# Nanobody edits against the flagellar protein FliS

The target was the flagellar protein FliS from Planctomycetaceae, possibly one domain of it. The site was a helical surface where hydrophobic side chains lay among polar and charged ones, and the binder was a 116-residue nanobody (VHH). All structures and binding effects here were computed, and none was measured in an experiment.

Target sequence: MSFAQQAYRRSTQTQWTRIDLLLALYAATERTLLAGAAAVEQNDLDQASAKAVHARKQLLAILEGVEPGPDGGADNIRRLLTFCHHCVNVNTSASWNDAARIIRTLKSAFEGVQDEARQLEAAGEIPSLDVTSRRAVVA

Starting nanobody: QVQLQESGGGLVQPGGSLRLSCAASGDISSILLMGWYRQSPGKQRELVATIFSYGIIIHVYSVKGRFTISRENAKNAWYLQMNSLKPEDTGVYYCHAEFRGSDDSWGQGTQVTVSS

Backbone model:
């Protein structure tokens, strides 16, 4: 069960769409990566290790939601997510920050389609977040 | 340190085209990504397109198929070719770059107005 799915369960009384859950996962991932960068900068090895565990789970959750598309955009997102995972493994303050910047940029790209993705999901043209929205992975 | 300068904005009719240029001066050896953002009146600045230093490109869905970002390494420049322009594309377009280990760099912005 992904981190975003757990957050969804705790807040099911709100109008929480599948694109909103994806964007929340990106935002949480960005925060985790920035916290990992800060932990490494402060030489807090226990906190850096804890953030690495969270970040890898979050990156995997995002990656599992990426569906192959006919135009190659999904492949670009997968390559960027793989690079983010590598940055966490390198485990320097700079590498954690690089990953955070990539995640922020991906989040910004999906924010631009948020209203359209909500409409398609409401019409049943995009499956739930657990089976990946094609609109959410097109860049 | 790094200075970004946009050019190519202006007034154009719907369906028209513009090509924005961004020239970078200074040391860009640590560049991670470069791109374009835009801001319409009363709205927050939003991403339009980005090139990551490894050549991976992202366009937001609202401009996919109409706008194309490209890079010219020899000139330390990147471009936004904007075709089939719509009134909704009106706004101030900002050149943007991020560098390893430093703050973002932003241009001053160039106005794009799509109007009859």
């Amino acid at each position: 069960m992904s981190f975003a799915q757990q957050a969804y369960r705790r807040s099911t009384q709100t109008q929480w769409t599948r694109i909103d859950l994806l964007l929340a996962l990106y935002a949480a991932t960005e925060r985790t990566l920035l916290a990992g960068a800060a932990a490494v900068e402060q030489n807090d090895l226990d906190q850096a290790s804890a953030k690495a565990v969270h970040a890898r789970k979050q990156l995997l959750a995002i990656l599992e939601g990426v569906e192959p598309g006919p135009d190659g955009g999904a492949d670009n997102i997968r390559r960027l997510l793989t690079f983010c995972h590598h940055c966490v493994n390198v485990n320097t303050s700079a590498s954690w920050n690089d990953a955070a910047r990539i995640i922020r940029t991906l989040k910004s790209a999906f924010e631009g389609v948020q209203d359209e993705a909500r409409q398609l999901e409401a019409a049943g043209e995009i499956p739930s977040l657990d089976v990946t929205s094609r609109r959410a992975v097109v860049a | 340190q790094v200075q970004l300068q946009e050019s190519g904005g202006g007034l154009v009719q719907p369906g028209g085209s513009l090509r924005l240029s961004c020239a970078a001066s200074g040391d860009i050896s640590s560049i991670l990504l470069m791109g374009w953002y835009r801001q319409s009146p009363g709205k927050q600045r939003e991403l339009v397109a980005t090139i990551f230093s490894y050549g991976i490109i992202i366009h937001v869905y609202s401009v996919k198929g109409r706008f194309t970002i490209s890079r010219e390494n020899a000139k330390n420049a990147w471009y936004l070719q904007m075709n089939s322009l719509k009134p909704e594309d009106t706004g101030v377009y900002y050149c943007h770059a991020e560098f390893r280990g430093s703050d973002d760099s932003w241009g001053q912005g160039t106005q794009v107005t799509v109007s009859s």

Numbering is sequential along each chain and follows no antibody scheme. All edits were to the nanobody. Each trial was built on and compared with the best design so far, called the template.

## Trial 1: p.Ile56Asp

Ile56, in CDR2, packed against the target's Asn76, Arg79 and Leu80. Aspartate in its place was predicted to diminish binding, and the starting design remained the template. The variant had no reliable docked position. Although Arg79 offered an opposite charge, losing hydrophobic cover over Leu80 probably mattered more.

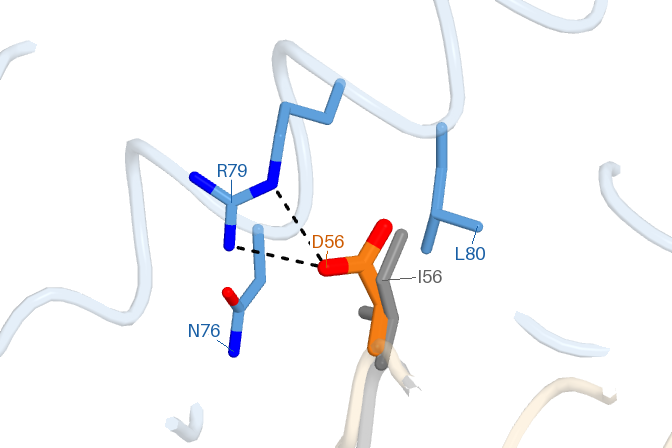
Close-up of p.Ile56Asp beside Asn76, Arg79 and Leu80, with the old side chain gray, the new one orange and target residues blue. In every panel, a dashed line is a polar contact in that particular model; the discussion ignores those that don't recur across predictions.

## Trial 2: p.Phe52Leu/p.Ile56Tyr/p.Ser102Glu/p.Asp104Trp

In CDR2, Phe52 lay against the target's Leu80, Ile102 and Thr105, beside the patch covered by Ile56. In CDR3, Ser102 made a backbone hydrogen bond to target Arg101, and Asp104 grazed target Arg104.

The combination was expected to hurt and was dropped. Its placement was uncertain. Leucine may have underfilled the phenylalanine's space, or tyrosine crowded position 56, but neither was tested alone.

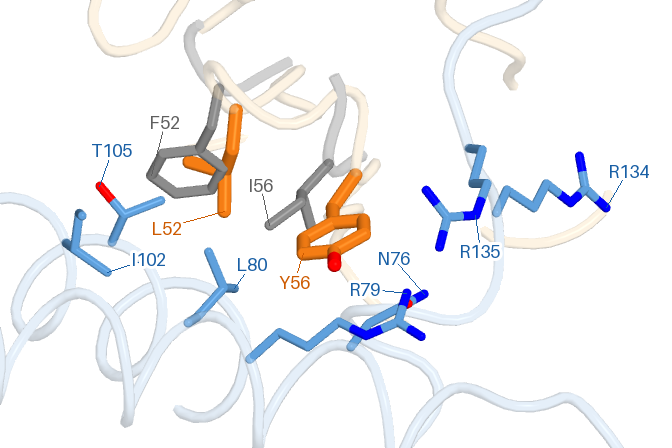
The edits p.Ile56Tyr and p.Phe52Leu, with target residues including Asn76, Arg79, Leu80, Ile102 and Thr105.

## Trial 3: p.Ile58Glu

Ile58 of CDR2 rested on the target's Leu80 and Leu106. Glutamate here was predicted to diminish binding, so the template kept isoleucine. No dependable pose emerged. A likely reason was the cost of stripping water from a carboxylate beside leucines, which cannot compensate its charge.

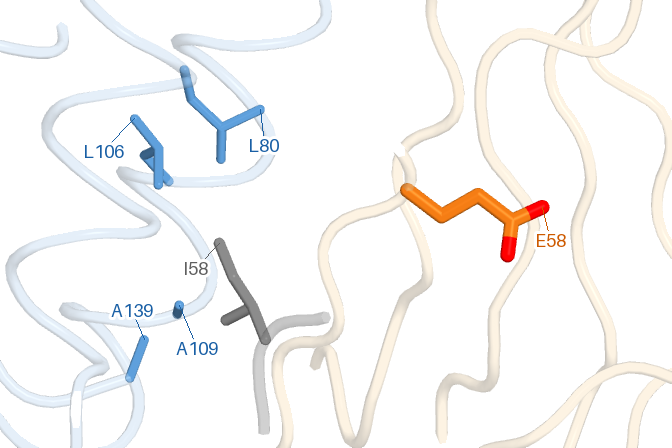
The p.Ile58Glu variant overlaid on the template's pose, near target Leu80, Leu106 and Ala109.

## Trial 4: p.Leu32Pro/p.Ile56Leu/p.Arg100Lys/p.Asp104Glu

Leu32, in CDR1, packed on the target's Asp98 and Arg101, and Arg100, in CDR3, formed a salt bridge with that same aspartate. Ile56 and Asp104 still met target Leu80 and Arg104, respectively.

This set was expected to hurt and was not kept. It could not be placed with confidence. Proline, which restricts the backbone, might have distorted CDR1, although the conservative edits could also have contributed.

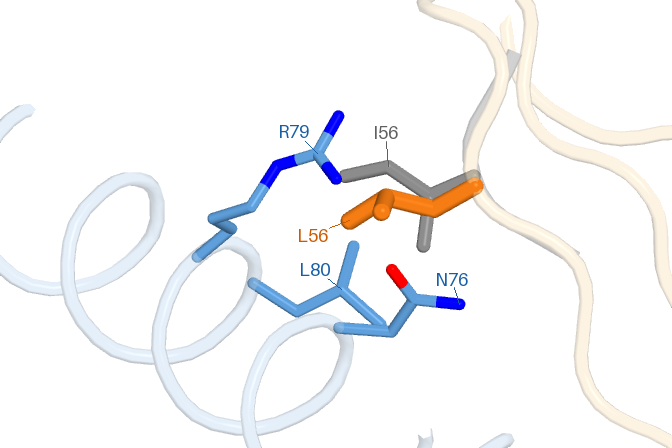
The p.Ile56Leu edit superimposed on the template's pose, with target Asn76, Arg79 and Leu80.

## Trial 5: p.Arg100Tyr

This edit alone replaced the arginine that packed against and paired with target Asp98. The prediction was that tyrosine would diminish binding, and the template stayed unchanged. Its contacts could not be read reliably, but a neutral ring plausibly suited the acidic neighbour less well than a flexible, positive side chain.

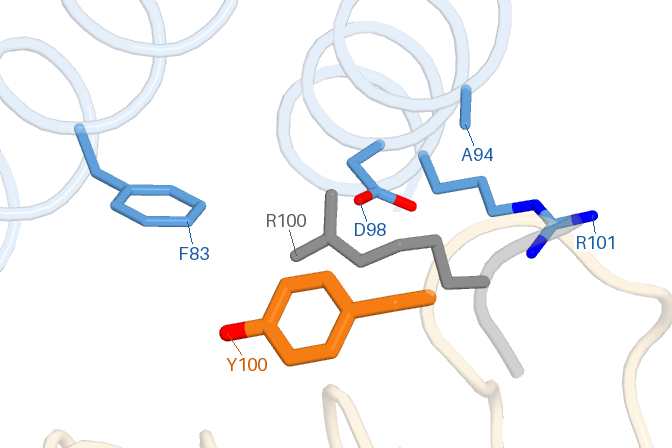
Position 100 in p.Arg100Tyr, shown with target Phe83, Ala94, Asp98 and Arg101.

## Trial 6: p.Thr50Asn/p.Arg100His

Thr50 of CDR2 packed on target Thr105, while Arg100 held its salt bridge to Asp98. Changing both was expected to hurt, and the pair was discarded. The docking was again unsettled. Histidine is short and mostly uncharged at neutral pH, so the ion pair may have been lost, though asparagine's share of the effect was unknown.

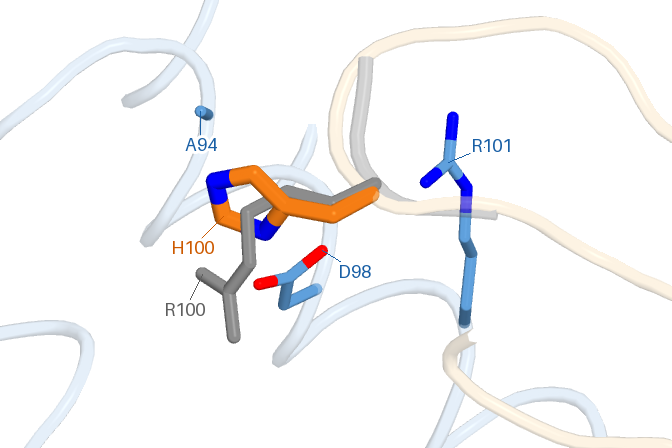
A view of p.Arg100His near the target's Ala94, Asp98 and Arg101.

## Trial 7: p.Leu33Ile

Leu33, in CDR1, only brushed target Thr105. Its isomer isoleucine was predicted to boost binding, and this variant became the template.

The nanobody shifted on the target, and Ile33 packed against Arg101 and Ile102. Isoleucine branches closer to the backbone than leucine, which probably fitted this surface more snugly without changing size or polarity.

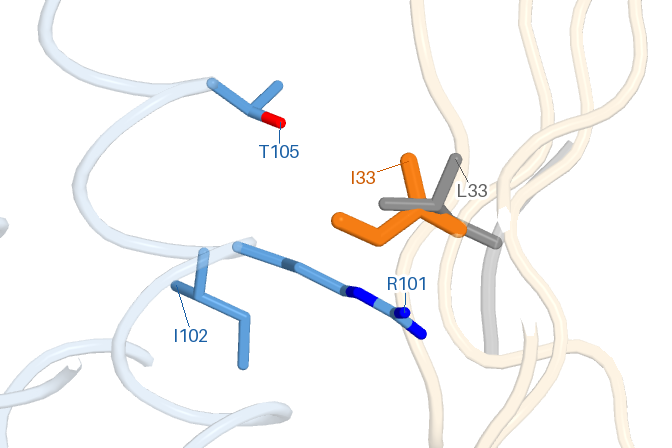
The p.Leu33Ile edit with target Arg101, Ile102 and Thr105.

## Trial 8: p.Ile57Asn/p.Ile58Phe/p.Phe99Asp/p.Ser102Gln

Ile57 made a backbone hydrogen bond to target Asn76, and Ile58 covered Leu80 and Leu106. In CDR3, Phe99 and Ser102 made backbone hydrogen bonds to target Arg101.

Together the edits were predicted to diminish binding sharply, and none was retained. No trustworthy pose was found. Backbone bonds depend on loop shape, which these substitutions may have disturbed, and a ring at position 58 may have been too bulky.

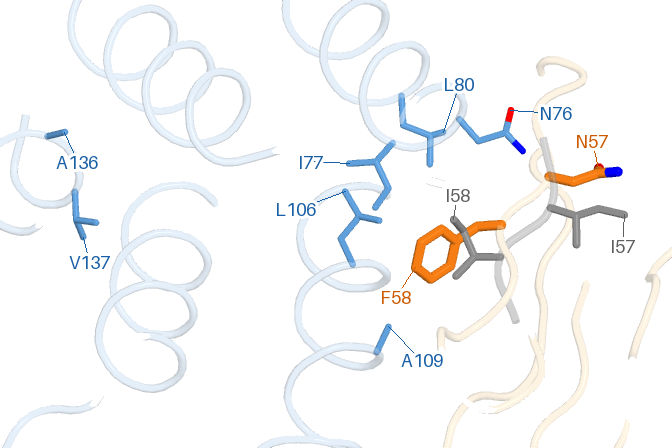
The edits p.Ile58Phe and p.Ile57Asn, with target residues including Asn76, Ile77, Leu80 and Leu106.

## Trial 9: p.Leu32Ile/p.Ile57Ala

Leu32 lay against target Asp98 and Arg101, and Ile57 bonded to Asn76 through the backbone. The pair was expected to hurt, leaving the template as it was. The variant's position was uncertain. The isomer swap favored at position 33 may have fitted poorly at 32, but the alanine could equally have been responsible.

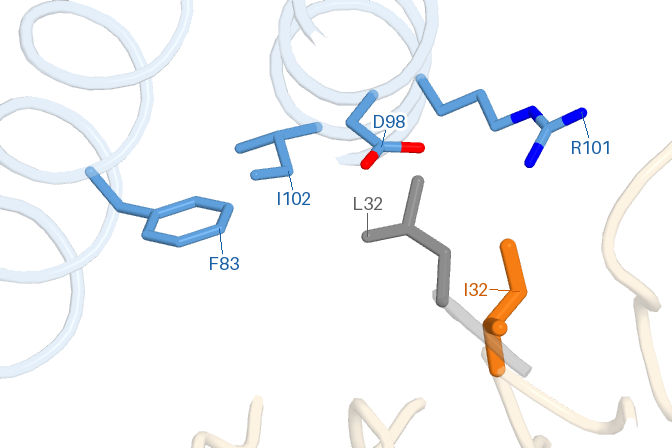
Close-up of p.Leu32Ile among target Phe83, Asp98, Arg101 and Ile102.

## Trial 10: p.Tyr54Gln/p.Ile56Val

Tyr54 of CDR2 packed on target Phe83, and Ile56 on Asn76, Arg79 and Leu80. These edits were predicted to boost binding substantially, and both entered the template.

The pose moved. Gln54 made a backbone hydrogen bond to Arg79 and packed on Leu80 and Phe83, while Val56 stayed against Asn76 and Leu80. Elsewhere, the nanobody's Leu32 reached Phe83 and Ile102, and its Gly101 gained a backbone hydrogen bond to Asp98. Ile57 lost its bond to Asn76, and Ile58 left Leu80 and Leu106. Slimmer side chains may have let the loops settle differently against the helices, although credit could not be divided between the edits.

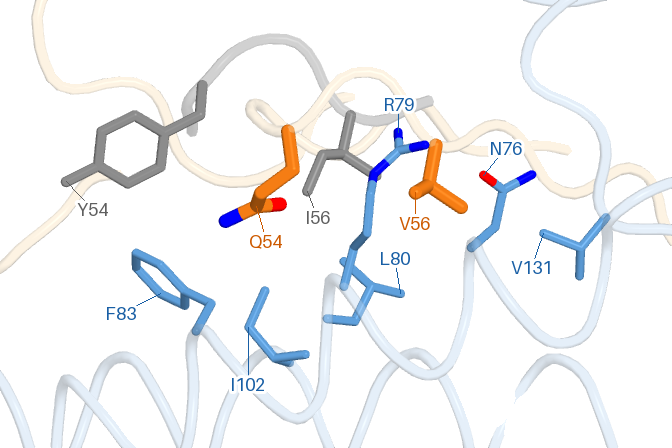
The edits p.Ile56Val and p.Tyr54Gln, with target residues including Asn76, Arg79, Leu80 and Phe83.

## Trial 11: p.Ile33Pro/p.Asp104Met

Ile33 by now packed on target Arg101, Ile102 and Thr105, whereas Asp104 barely reached Arg101. The replacements were expected to hurt considerably and were rejected. The complex had no well-defined arrangement. Proline was the likelier cause, since it removed a well-packed side chain and constrained CDR1, but it was not isolated.

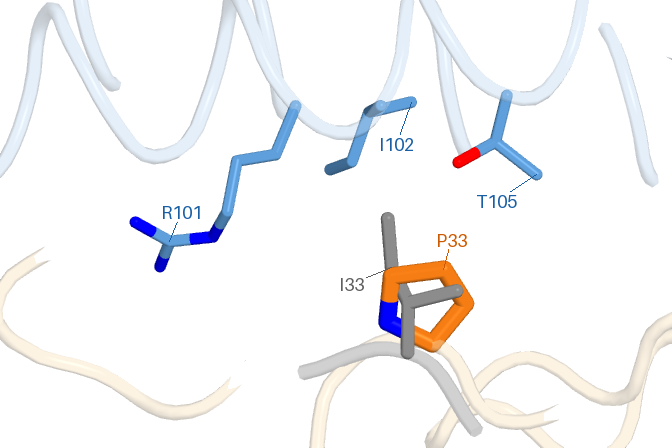
The p.Ile33Pro edit beside target Arg101, Ile102 and Thr105.

## Trial 12: p.Ser30Asn/p.Arg100Lys/p.Ser102Gly/p.Asp103Thr

Ser30 of CDR1 had no lasting target contact. In CDR3, Arg100 now simply packed on target Asp98, Ser102 kept its backbone bond to Arg101, and Asp103 grazed that arginine.

The set was expected to help and was adopted as the template. Lys100 and Gly102 only skimmed Asp98 and Arg101, and neither Asn30 nor Thr103 touched the target consistently, so the contacts did not explain the gain. Lysine did preserve the positive charge, and its presence here suggested it was not the sole problem in trial 4.

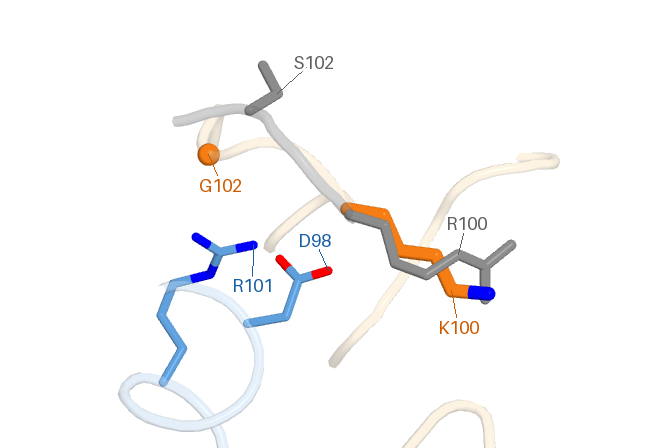
The edits p.Arg100Lys and p.Ser102Gly near target Asp98 and Arg101.

## Trial 13: p.Ile57Thr/p.Asp104Gly

Neither Ile57 nor Asp104 touched the target steadily in this template. Editing both was predicted to leave binding about the same, and the template was retained. The pose shifted, with Thr57 brushing target Asn76 and Gly104 making no regular contact. Both positions were probably too peripheral by then to matter much.

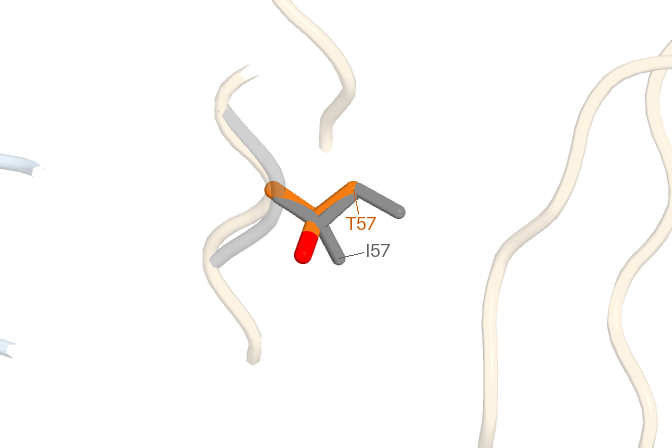
Close-up of p.Ile57Thr, with no target residue near enough to be drawn.

## Trial 14: p.Leu32Ile/p.Ile33Thr/p.Val56Ala/p.Phe99Tyr

Between them, Leu32 and Ile33 covered the target's Phe83, Asp98, Arg101, Ile102 and Thr105. Val56 packed on Asn76, Arg79 and Leu80, and Phe99 made its backbone bond to Arg101.

This combination was predicted to diminish binding greatly and was set aside. No convincing placement resulted. A more polar residue at 33 and a smaller one at 56 probably eroded hydrophobic packing in both loops, though no single edit could be blamed.

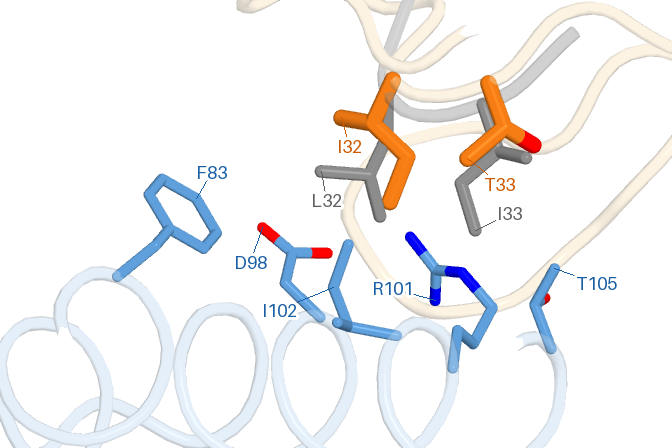
The edits p.Leu32Ile and p.Ile33Thr laid onto the template's pose, with target Phe83, Asp98, Arg101, Ile102 and Thr105.

## Trial 15: p.Gly101Leu/p.Gly102Phe

In CDR3, Gly101 made a backbone hydrogen bond to target Asp98, and Gly102 lightly touched Asp98 and Arg101. Leucine and phenylalanine were expected to hurt badly, so the glycines stayed. The variant's pose was unreliable. Glycine permits tight turns and close approach, and bulky hydrophobic groups may have prevented both beside this charged surface.

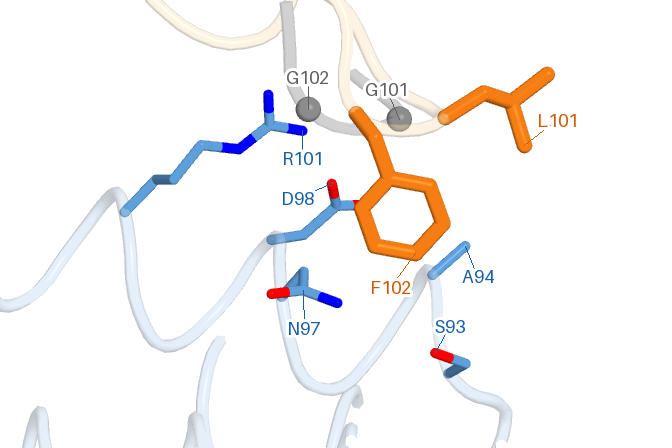
The edits p.Gly102Phe and p.Gly101Leu, with target residues including Asn97, Asp98 and Arg101.

## Trial 16: p.Met34Leu/p.Ile57Thr

Met34 of CDR1 and Ile57 of CDR2 both lacked persistent target contacts. The edits made little difference to predicted binding and were not carried forward. Leu34 stayed off the interface and Thr57 again just brushed target Asn76, consistent with both positions contributing little.

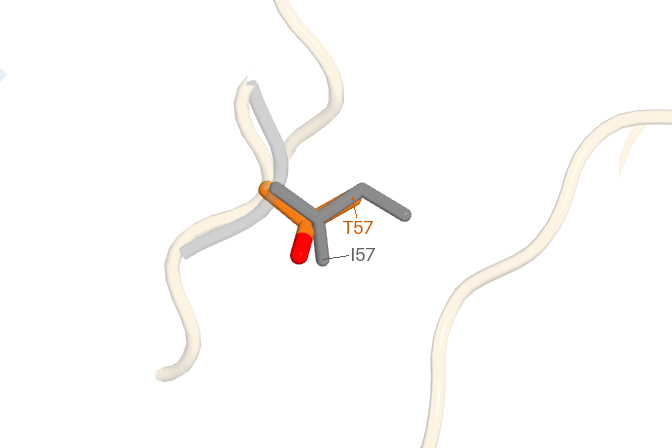
The p.Ile57Thr edit, with no target residue within drawing range.

## The best design and what the predictions favored

The best design was the template from trial 12, carrying p.Ser30Asn/p.Leu33Ile/p.Tyr54Gln/p.Ile56Val/p.Arg100Lys/p.Ser102Gly/p.Asp103Thr. It was predicted to bind far better than the start, with moderate confidence in the modelled interface.

Final nanobody: QVQLQESGGGLVQPGGSLRLSCAASGDISNILIMGWYRQSPGKQRELVATIFSQGVIIHVYSVKGRFTISRENAKNAWYLQMNSLKPEDTGVYYCHAEFKGGTDSWGQGTQVTVSS

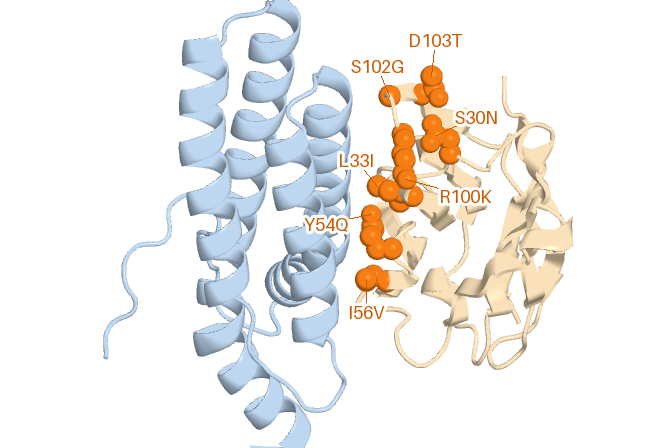
The whole final complex, with the target pale blue, the nanobody pale orange and side chains that differ from the start as orange spheres.

The predictions favored closely fitted hydrophobic cover over the target's Leu80, Phe83, Ile102 and Thr105. The nanobody supplied it with Leu32, branched Ile33, aromatic Phe52 and compact Val56, alongside Thr50 and a Gln54 that also made a backbone bond to Arg79. From the framework, Leu47 packed on target Ser108 and Ala109, and Tyr61 on Val113 and Glu116, though neither was varied.

The target's charged patch was met by CDR3. Acidic Glu98, also never varied, formed salt bridges with Arg101 and Arg104, while Phe99 and Gly101 made backbone bonds to Arg101 and Asp98, respectively. The favored designs kept a positive residue at nanobody position 100 and small ones at 101 and 102.

Single edits argued against acidic residues at nanobody positions 56 and 58 and tyrosine at 100, at least in the starting pose. Combined edits suggested, less directly, avoiding proline at 32 or 33, reduced hydrophobic packing at 33 and 56, and bulky side chains at 101 and 102.